# Designing a minibinder against a phage-related integrase

The target is a phage-related integrase from the Burkholderia cepacia complex, or possibly one domain of it.

Target sequence: MATPIVSKTARDKLPPRREPYFARVQSGLYVGFRKLAEGDGTWIARRRNEAGKQEYKALGTLPSFDDAVKATLEWSKAADAVDVRTELTH

Starting binder, 76 residues: SISKKELLDKIREIRDGKYEKPMDMKPDFRDLVEDYLSKELAKDLNKSLDEMSNREYTWEDLFDFYKKLMKVVKAA

The two are predicted to dock like this:
């Protein structure tokens, strides 16, 4: 079953839980919605880096799935640039 | 394209990985299933991964998942 975090109506129906609800953006890159018992919930991004480790970025209280995907992609591009610089320095 | 042997080796690398918590291992299994398995083979595996997310799962749950994943890949 696909993760229902695309529309606000779908997110409002999600049960609260410890683990965010993730949707795949692309290989190794996910956007998640942390459903809270109260409040609007929060967004988080997760990427698998070049070393094969999972990295996370808190995205905050964004108004929509589309905003969260954009923030996830922007973070992933910036993180890839840092990985390249880190490898070049050693 | 990846061979069956290479895929089985990747699954074993996850099994043998150094993780602090079960929740750290599960994303690596999700990535592997999403990246390398057909939609048909992935269906029940994704369901199992989703169900773990709805509860407090343990190392035993992840190693049970590993066994299920190995069985699916070997049979394909």
């Amino acid at each position: 079953m696909a993760t229902p975090i695309v529309s606000k109506t779908a997110r409002d129906k999600l049960p609260p839980r410890r683990e965010p609800y993730f949707a795949r953006v692309q290989s190794g890159l996910y956007v998640g919605f942390r459903k809270l018992a109260e409040g609007d919930g929060t967004w988080i991004a997760r990427r698998r880096n070049e070393a094969g480790k999972q990295e996370y970025k808190a995205l905050g209280t964004l108004p929509s799935f589309d905003d969260a995907v954009k923030a996830t992609l922007e973070w992933s591009k910036a993180a890839d640039a840092v990985d390249v610089r880190t490898e070049l320095t050693h | 394209s990846i061979s069956k042997k290479e895929l089985l080796d990747k699954i074993r690398e996850i099994r043998d990985g150094k993780y602090e918590k079960p929740m750290d291992m599960k994303p690596d299994f999700r990535d592997l299933v999403e990246d390398y398995l057909s939609k048909e083979l992935a269906k029940d595996l994704n369901k199992s991964l989703d169900e773990m997310s709805n509860r407090e799962y343990t190392w035993e749950d992840l190693f049970d998942f590993y066994k299920k994943l190995m069985k699916v890949v070997k049979a394909a």

The site spans target strands bearing R24, Y30, R46 and Q54 and a charged loop bearing R17, R18 and E19. The binder's second helix lies against the strands, while its S53, N54 and E56 meet the loop. All structures and binding outcomes here are computer predictions, not measurements.

Each mutant is made from, and compared with, the incumbent: the best design so far. Substitutions always refer to the binder.

## K21→S + P27→Y

Is K21→S + P27→Y predicted to bind more tightly than the starting design?

Result: Yes, more tightly, and it becomes the incumbent. Y27 keeps proline's packing against target R46 and Q54, reaches F22 and Y56, and hydrogen-bonds to E19. Binder D31 also gains a salt bridge to target R46. Position 21 makes no lasting contact, so the larger aromatic side chain is the likelier cause.

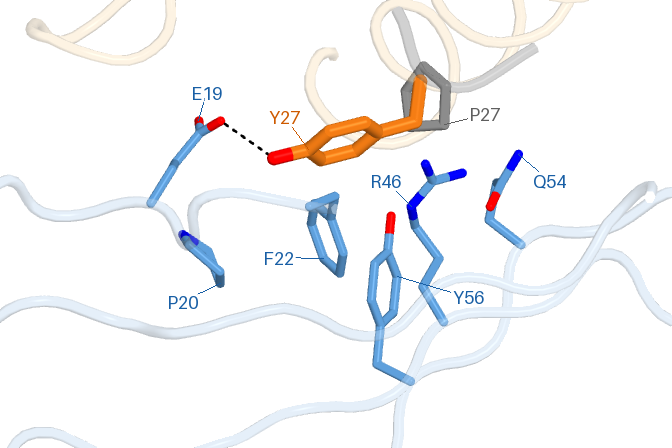
P27→Y, with the old side chain gray, the new one orange, and target residues including E19, F22 and Y56 blue. Each close-up shows one of several predicted models, with close polar atoms joined by dashes; a bond that most other predictions lack is treated as absent in the text.

## E34→D + N46→Y

May I ask whether E34→D + N46→Y is bad news for binding?

Result: No, it is very good news for predicted binding, and both substitutions carry forward. E34 rested against target R24; the shorter D34 packs against and hydrogen-bonds to target Y30. Position 46, previously out of contact, now grazes target M1. The bond to Y30 may explain the gain, though neither substitution is tested alone.

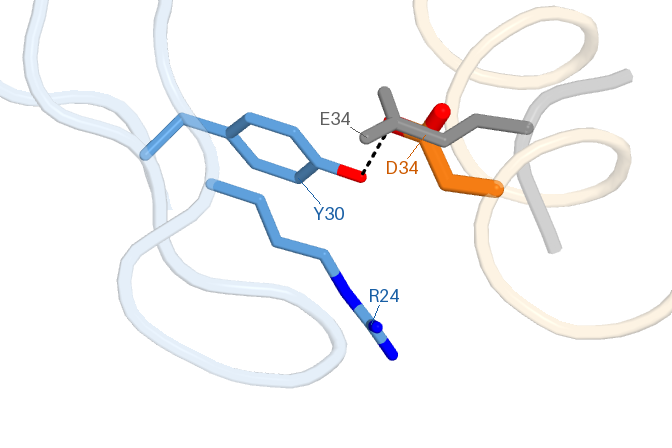
E34→D beside target R24 and Y30.

## E20→R + K26→R + D31→E + Y46→L

How does E20→R + K26→R + D31→E + Y46→L bind compared with the incumbent?

Result: It is predicted to bind far more weakly, with no reliable placement on the target. In the incumbent, K26 pairs with target E19, and D31 bonds to target Y30, R46 and Q54. Both keep their charge, so altered reach or shape may be responsible. Positions 20 and 46 had little or no contact to lose.

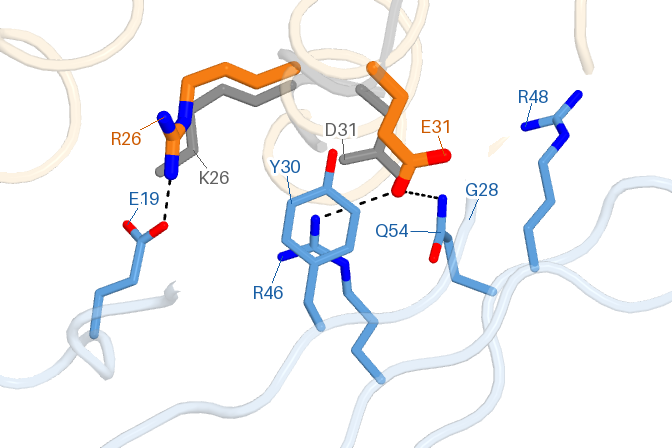
D31→E and K26→R near target E19, Y30, R46 and Q54.

## D31→F + S53→D

Does D31→F + S53→D bind more tightly than the incumbent?

Result: No, predicted binding is much weaker, and no dependable complex emerges. Phenylalanine cannot reproduce D31's salt bridge or hydrogen bonds. S53 hydrogen-bonded to target E19, which an aspartate would probably repel. Either could account for the loss.

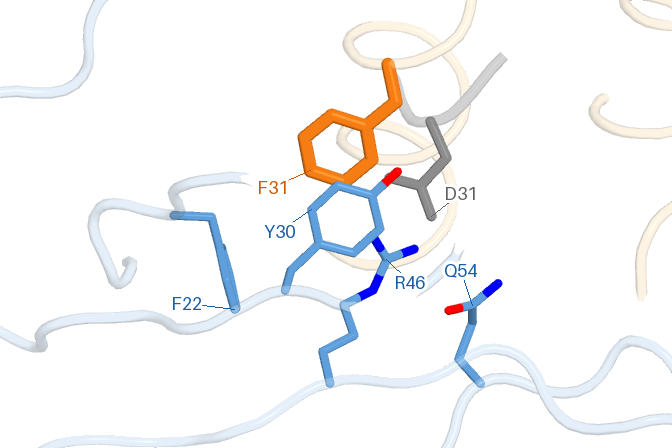
D31→F among target F22, Y30, R46 and Q54.

## D24→M + D28→G

Is D24→M + D28→G bad news for binding?

Result: Yes, predicted binding falls sharply. M24 touches target Y56 but lacks aspartate's hydrogen bond to it. G28 gives up a salt bridge to target R48 and a hydrogen bond to Q54, and may loosen the helix. Binder D31 and D35 pick up R48, apparently without making up the difference.

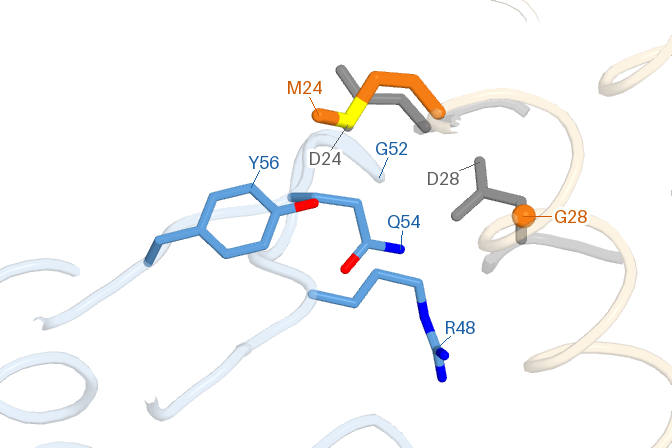
D28→G and D24→M beside target R48, Q54 and Y56.

## G17→K + P22→K + R30→A + D61→E

How does G17→K + P22→K + R30→A + D61→E compare with the incumbent?

Result: It is predicted to bind more tightly and becomes the incumbent. Where glycine made no steady contact, K17 hydrogen-bonds to the backbone of target G52, despite lying near the positive R48. Binder D34 adds packing against target R24. The other substitutions make no lasting contacts but could help indirectly.

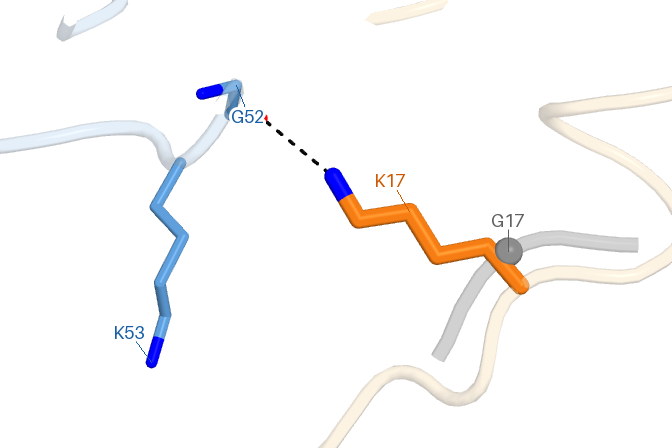
G17→K beside target G52 and K53.

## K17→R + D31→E + D35→S + K39→R

Does K17→R + D31→E + D35→S + K39→R bind more tightly than the incumbent?

Result: No, it is predicted to bind less tightly. Binder R17 only brushes target G52, and S35 loses aspartate's salt bridge to target R24 and hydrogen bond to S27. E31 pairs with target R46 and R48 but no longer hydrogen-bonds to Y30; position 39 stays out of contact. The lost bonds seem to outweigh the added charge pairing.

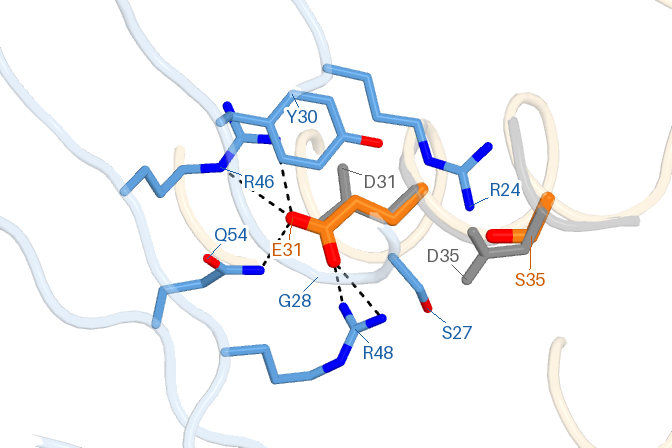
D31→E and D35→S with target R24, S27, Y30, R46 and R48.

## K17→R + N54→D

May I ask whether K17→R + N54→D is bad news for binding?

Result: Yes, predicted binding weakens. Arginine at 17 loses the bond to target G52 while staying near the like-charged R48. D54 turns a hydrogen bond with target R17 into a salt bridge, which looks favorable, but the mutant as a whole gains nothing.

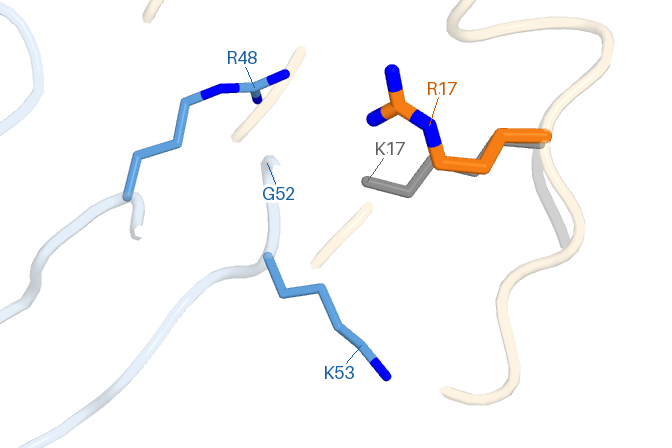
K17→R near target R48, G52 and K53.

## Y27→M + D31→E + D34→E + E56→P

How does Y27→M + D31→E + D34→E + E56→P bind relative to the incumbent?

Result: Its computed binding is far weaker. M27 still packs against target F22 and R46 but loses Y56 and the hydrogen bond to E19. E31 lacks aspartate's hydrogen bonds to target Y30 and Q54, and P56 forfeits the salt bridge to target R18. E34 preserves D34's contacts, making it the least obvious culprit.

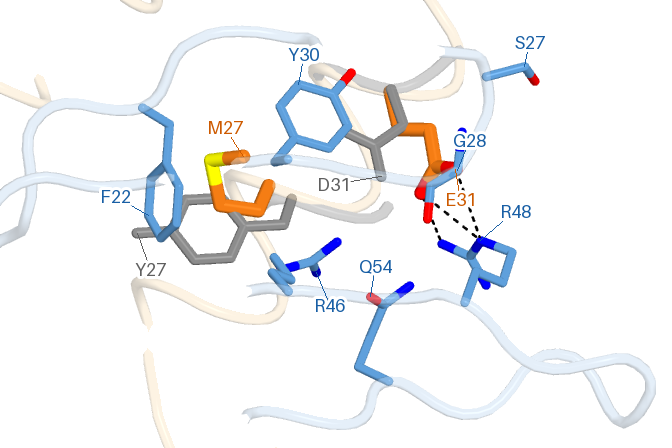
Y27→M and D31→E among target F22, Y30, R46 and R48.

## K26→G + D28→E

Does K26→G + D28→E bind more tightly than the incumbent?

Result: No, it is predicted to bind far less tightly, and its position on the target is uncertain. Glycine removes the charge that paired with target E19 and may destabilize the helix. Glutamate may be too long to reproduce D28's bonds to target R48 and Q54.

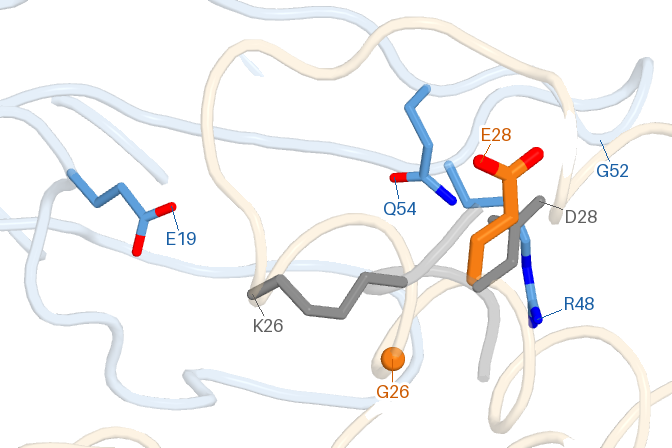
D28→E and K26→G near target E19, R48 and Q54.

## D24→E + D31→A + S53→T + E56→Q

Is D24→E + D31→A + S53→T + E56→Q bad news for binding?

Result: Yes, very bad news for predicted binding. E24 loses the hydrogen bond to target Y56, A31 retains only packing against target Y30, and Q56 lets go of target R18. Neither T53 nor Y27 now hydrogen-bonds to target E19. Much packing survives, suggesting that touch alone cannot replace these polar bonds.

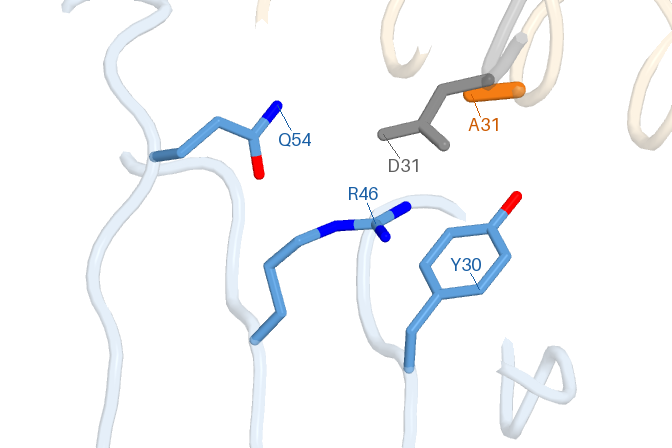
D31→A beside target Y30, R46 and Q54.

## Y27→P + D34→E

How does Y27→P + D34→E compare with the incumbent?

Result: It is predicted to bind much more weakly, with no trustworthy bound arrangement. Both substitutions restore starting residues. Proline lacks tyrosine's reach toward target E19, F22 and Y56. It is the likelier cause, since E34 kept D34's contacts with target R24 and Y30 in an earlier mutant.

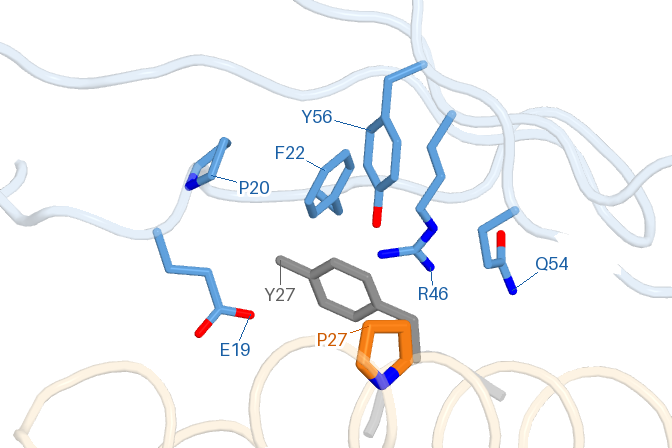
Y27→P with target E19, F22, R46 and Y56.

## K17→G + K26→Q + Y27→M + D50→L

Does K17→G + K26→Q + Y27→M + D50→L bind more tightly than the incumbent?

Result: No, modelled binding is far weaker, and the binder cannot be placed reliably. The mutant removes the K26 charge and Y27 hydroxyl that suit target E19, along with the lysine reaching target G52. These losses probably matter more than that of D50, which only skimmed target M1 and R17.

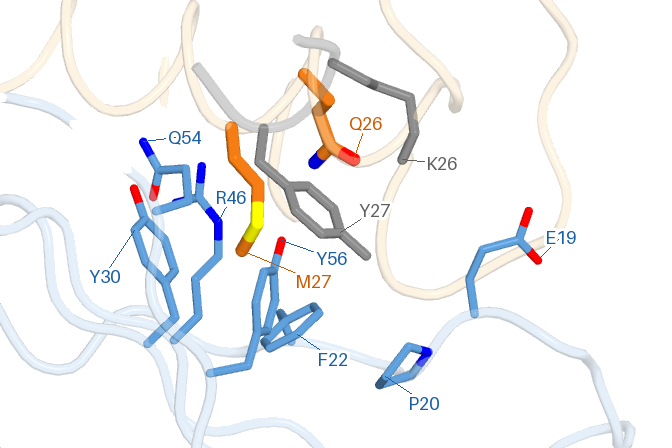
Y27→M and K26→Q near target E19, F22 and Y56.

## K17→Y + K26→Y + Y27→D + D50→I

May I ask whether K17→Y + K26→Y + Y27→D + D50→I is bad news for binding?

Result: Yes, predicted binding drops steeply, leaving no convincing complex. Aspartate at 27 removes the ring that lay against target F22 and Y56. It could also repel target E19, just as that residue loses its positive partner, binder K26.

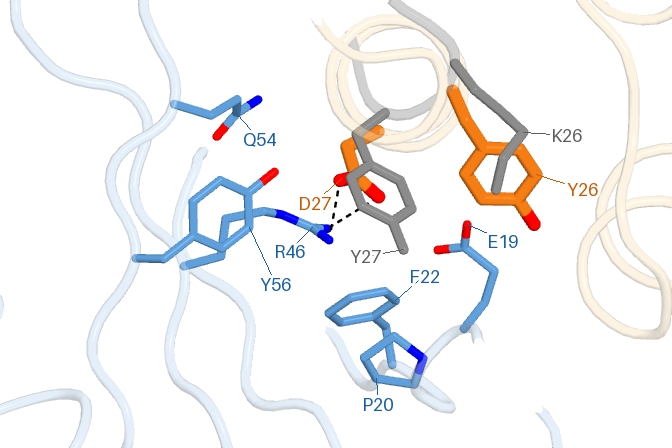
Y27→D and K26→Y near target E19, F22 and Y56.

## K17→Y + D24→T

How does K17→Y + D24→T bind compared with the incumbent?

Result: It is predicted to bind far more weakly. Y17 trades the hydrogen bond to target G52 for packing against K53. T24 keeps aspartate's contacts with target Q54 and Y56. Losing an acid near this basic surface may matter, but the contacts do not explain so large a drop.

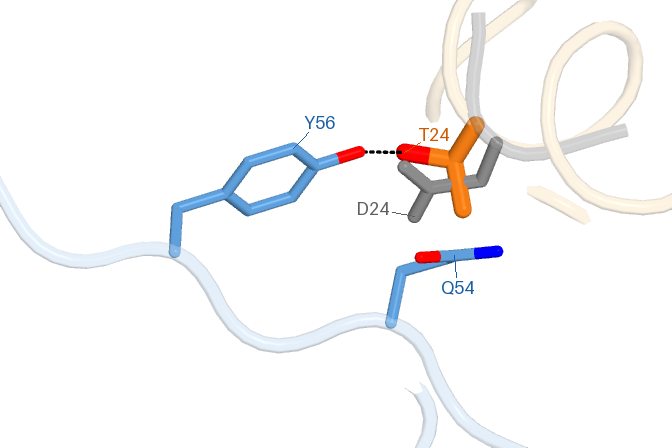
D24→T beside target Q54 and Y56.

## Y46→F + N54→D

Does Y46→F + N54→D bind more tightly than the incumbent?

Result: No, it is predicted to bind less tightly. F46 packs more fully against target M1, and D54 again replaces a hydrogen bond to target R17 with a salt bridge. Neither contact explains the decline. Both mutants carrying N54→D fall behind, which casts suspicion on it without isolating it.

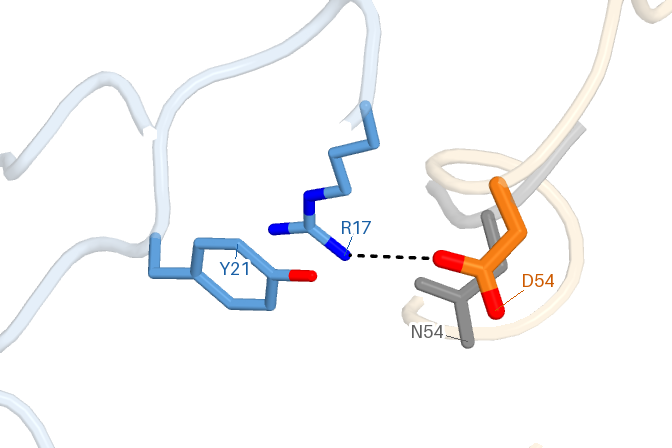
N54→D beside target R17 and Y21.

## Y27→L + D28→E + D31→E + Y57→L

Is Y27→L + D28→E + D31→E + Y57→L bad news for binding?

Result: Yes, predicted binding is far weaker, with no dependable placement. Leucines cannot supply the hydrogen bonds that Y27 and Y57 gave target E19. Lengthening both aspartates may also disturb their fit around target R46, R48 and Q54.

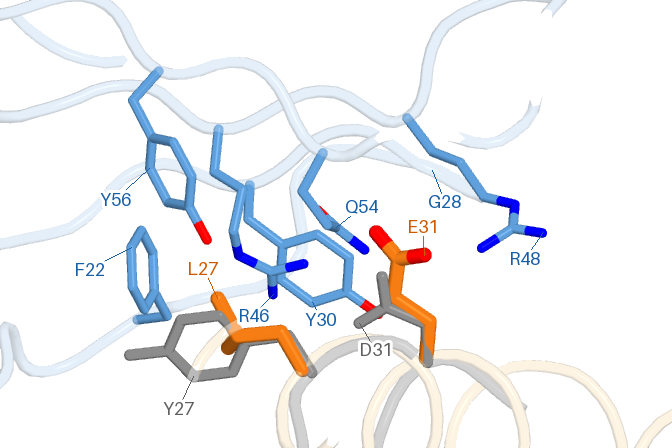
D31→E and Y27→L, laid onto the incumbent's pose, with target F22, Y30, R46 and Q54.

## What does this target want from a binder?

The best design carries G17→K + K21→S + P22→K + P27→Y + R30→A + E34→D + N46→Y + D61→E and is predicted to bind far more tightly than the start.

Final sequence: SISKKELLDKIREIRDKKYESKMDMKYDFADLVDDYLSKELAKDLYKSLDEMSNREYTWEELFDFYKKLMKVVKAA

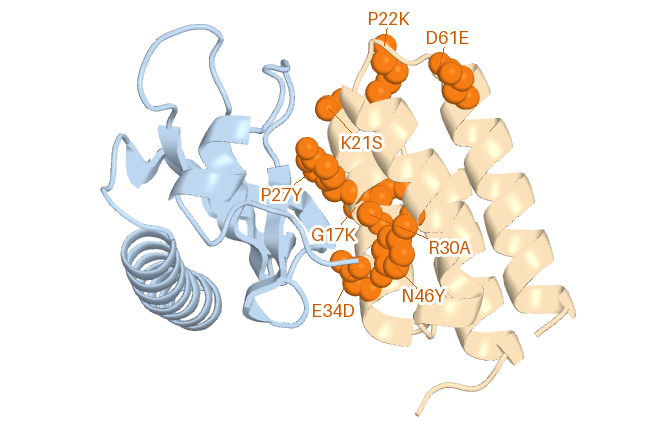
The final complex, with the target pale blue, the binder pale orange, and side chains that differ from the start as orange spheres.

The predictions favor an acidic second helix facing the target's arginine-rich strands. Binder D28, D31 and D35 pair with target R48, R46 and R24 respectively, while D24 and D34 hydrogen-bond to target Y56 and Y30. At binder position 27 they favor tyrosine, whose ring packs against target F22, R46 and Y56 while its hydroxyl can reach E19.

They also favor surrounding target E19 with a positive charge and hydrogen-bond donors: binder K26, S53 and Y57. At the edges, binder N54 meets target R17, E56 pairs with target R18, and K17 reaches the backbone of target G52.

The predictions disfavor mutants that lengthen or neutralize the interface aspartates, replace K26 or Y27, or trade polar bonds for packing alone. Preserving a charge or adding a salt bridge is no guarantee of improvement. Because every mutant combines substitutions, these preferences for individual positions remain inferences.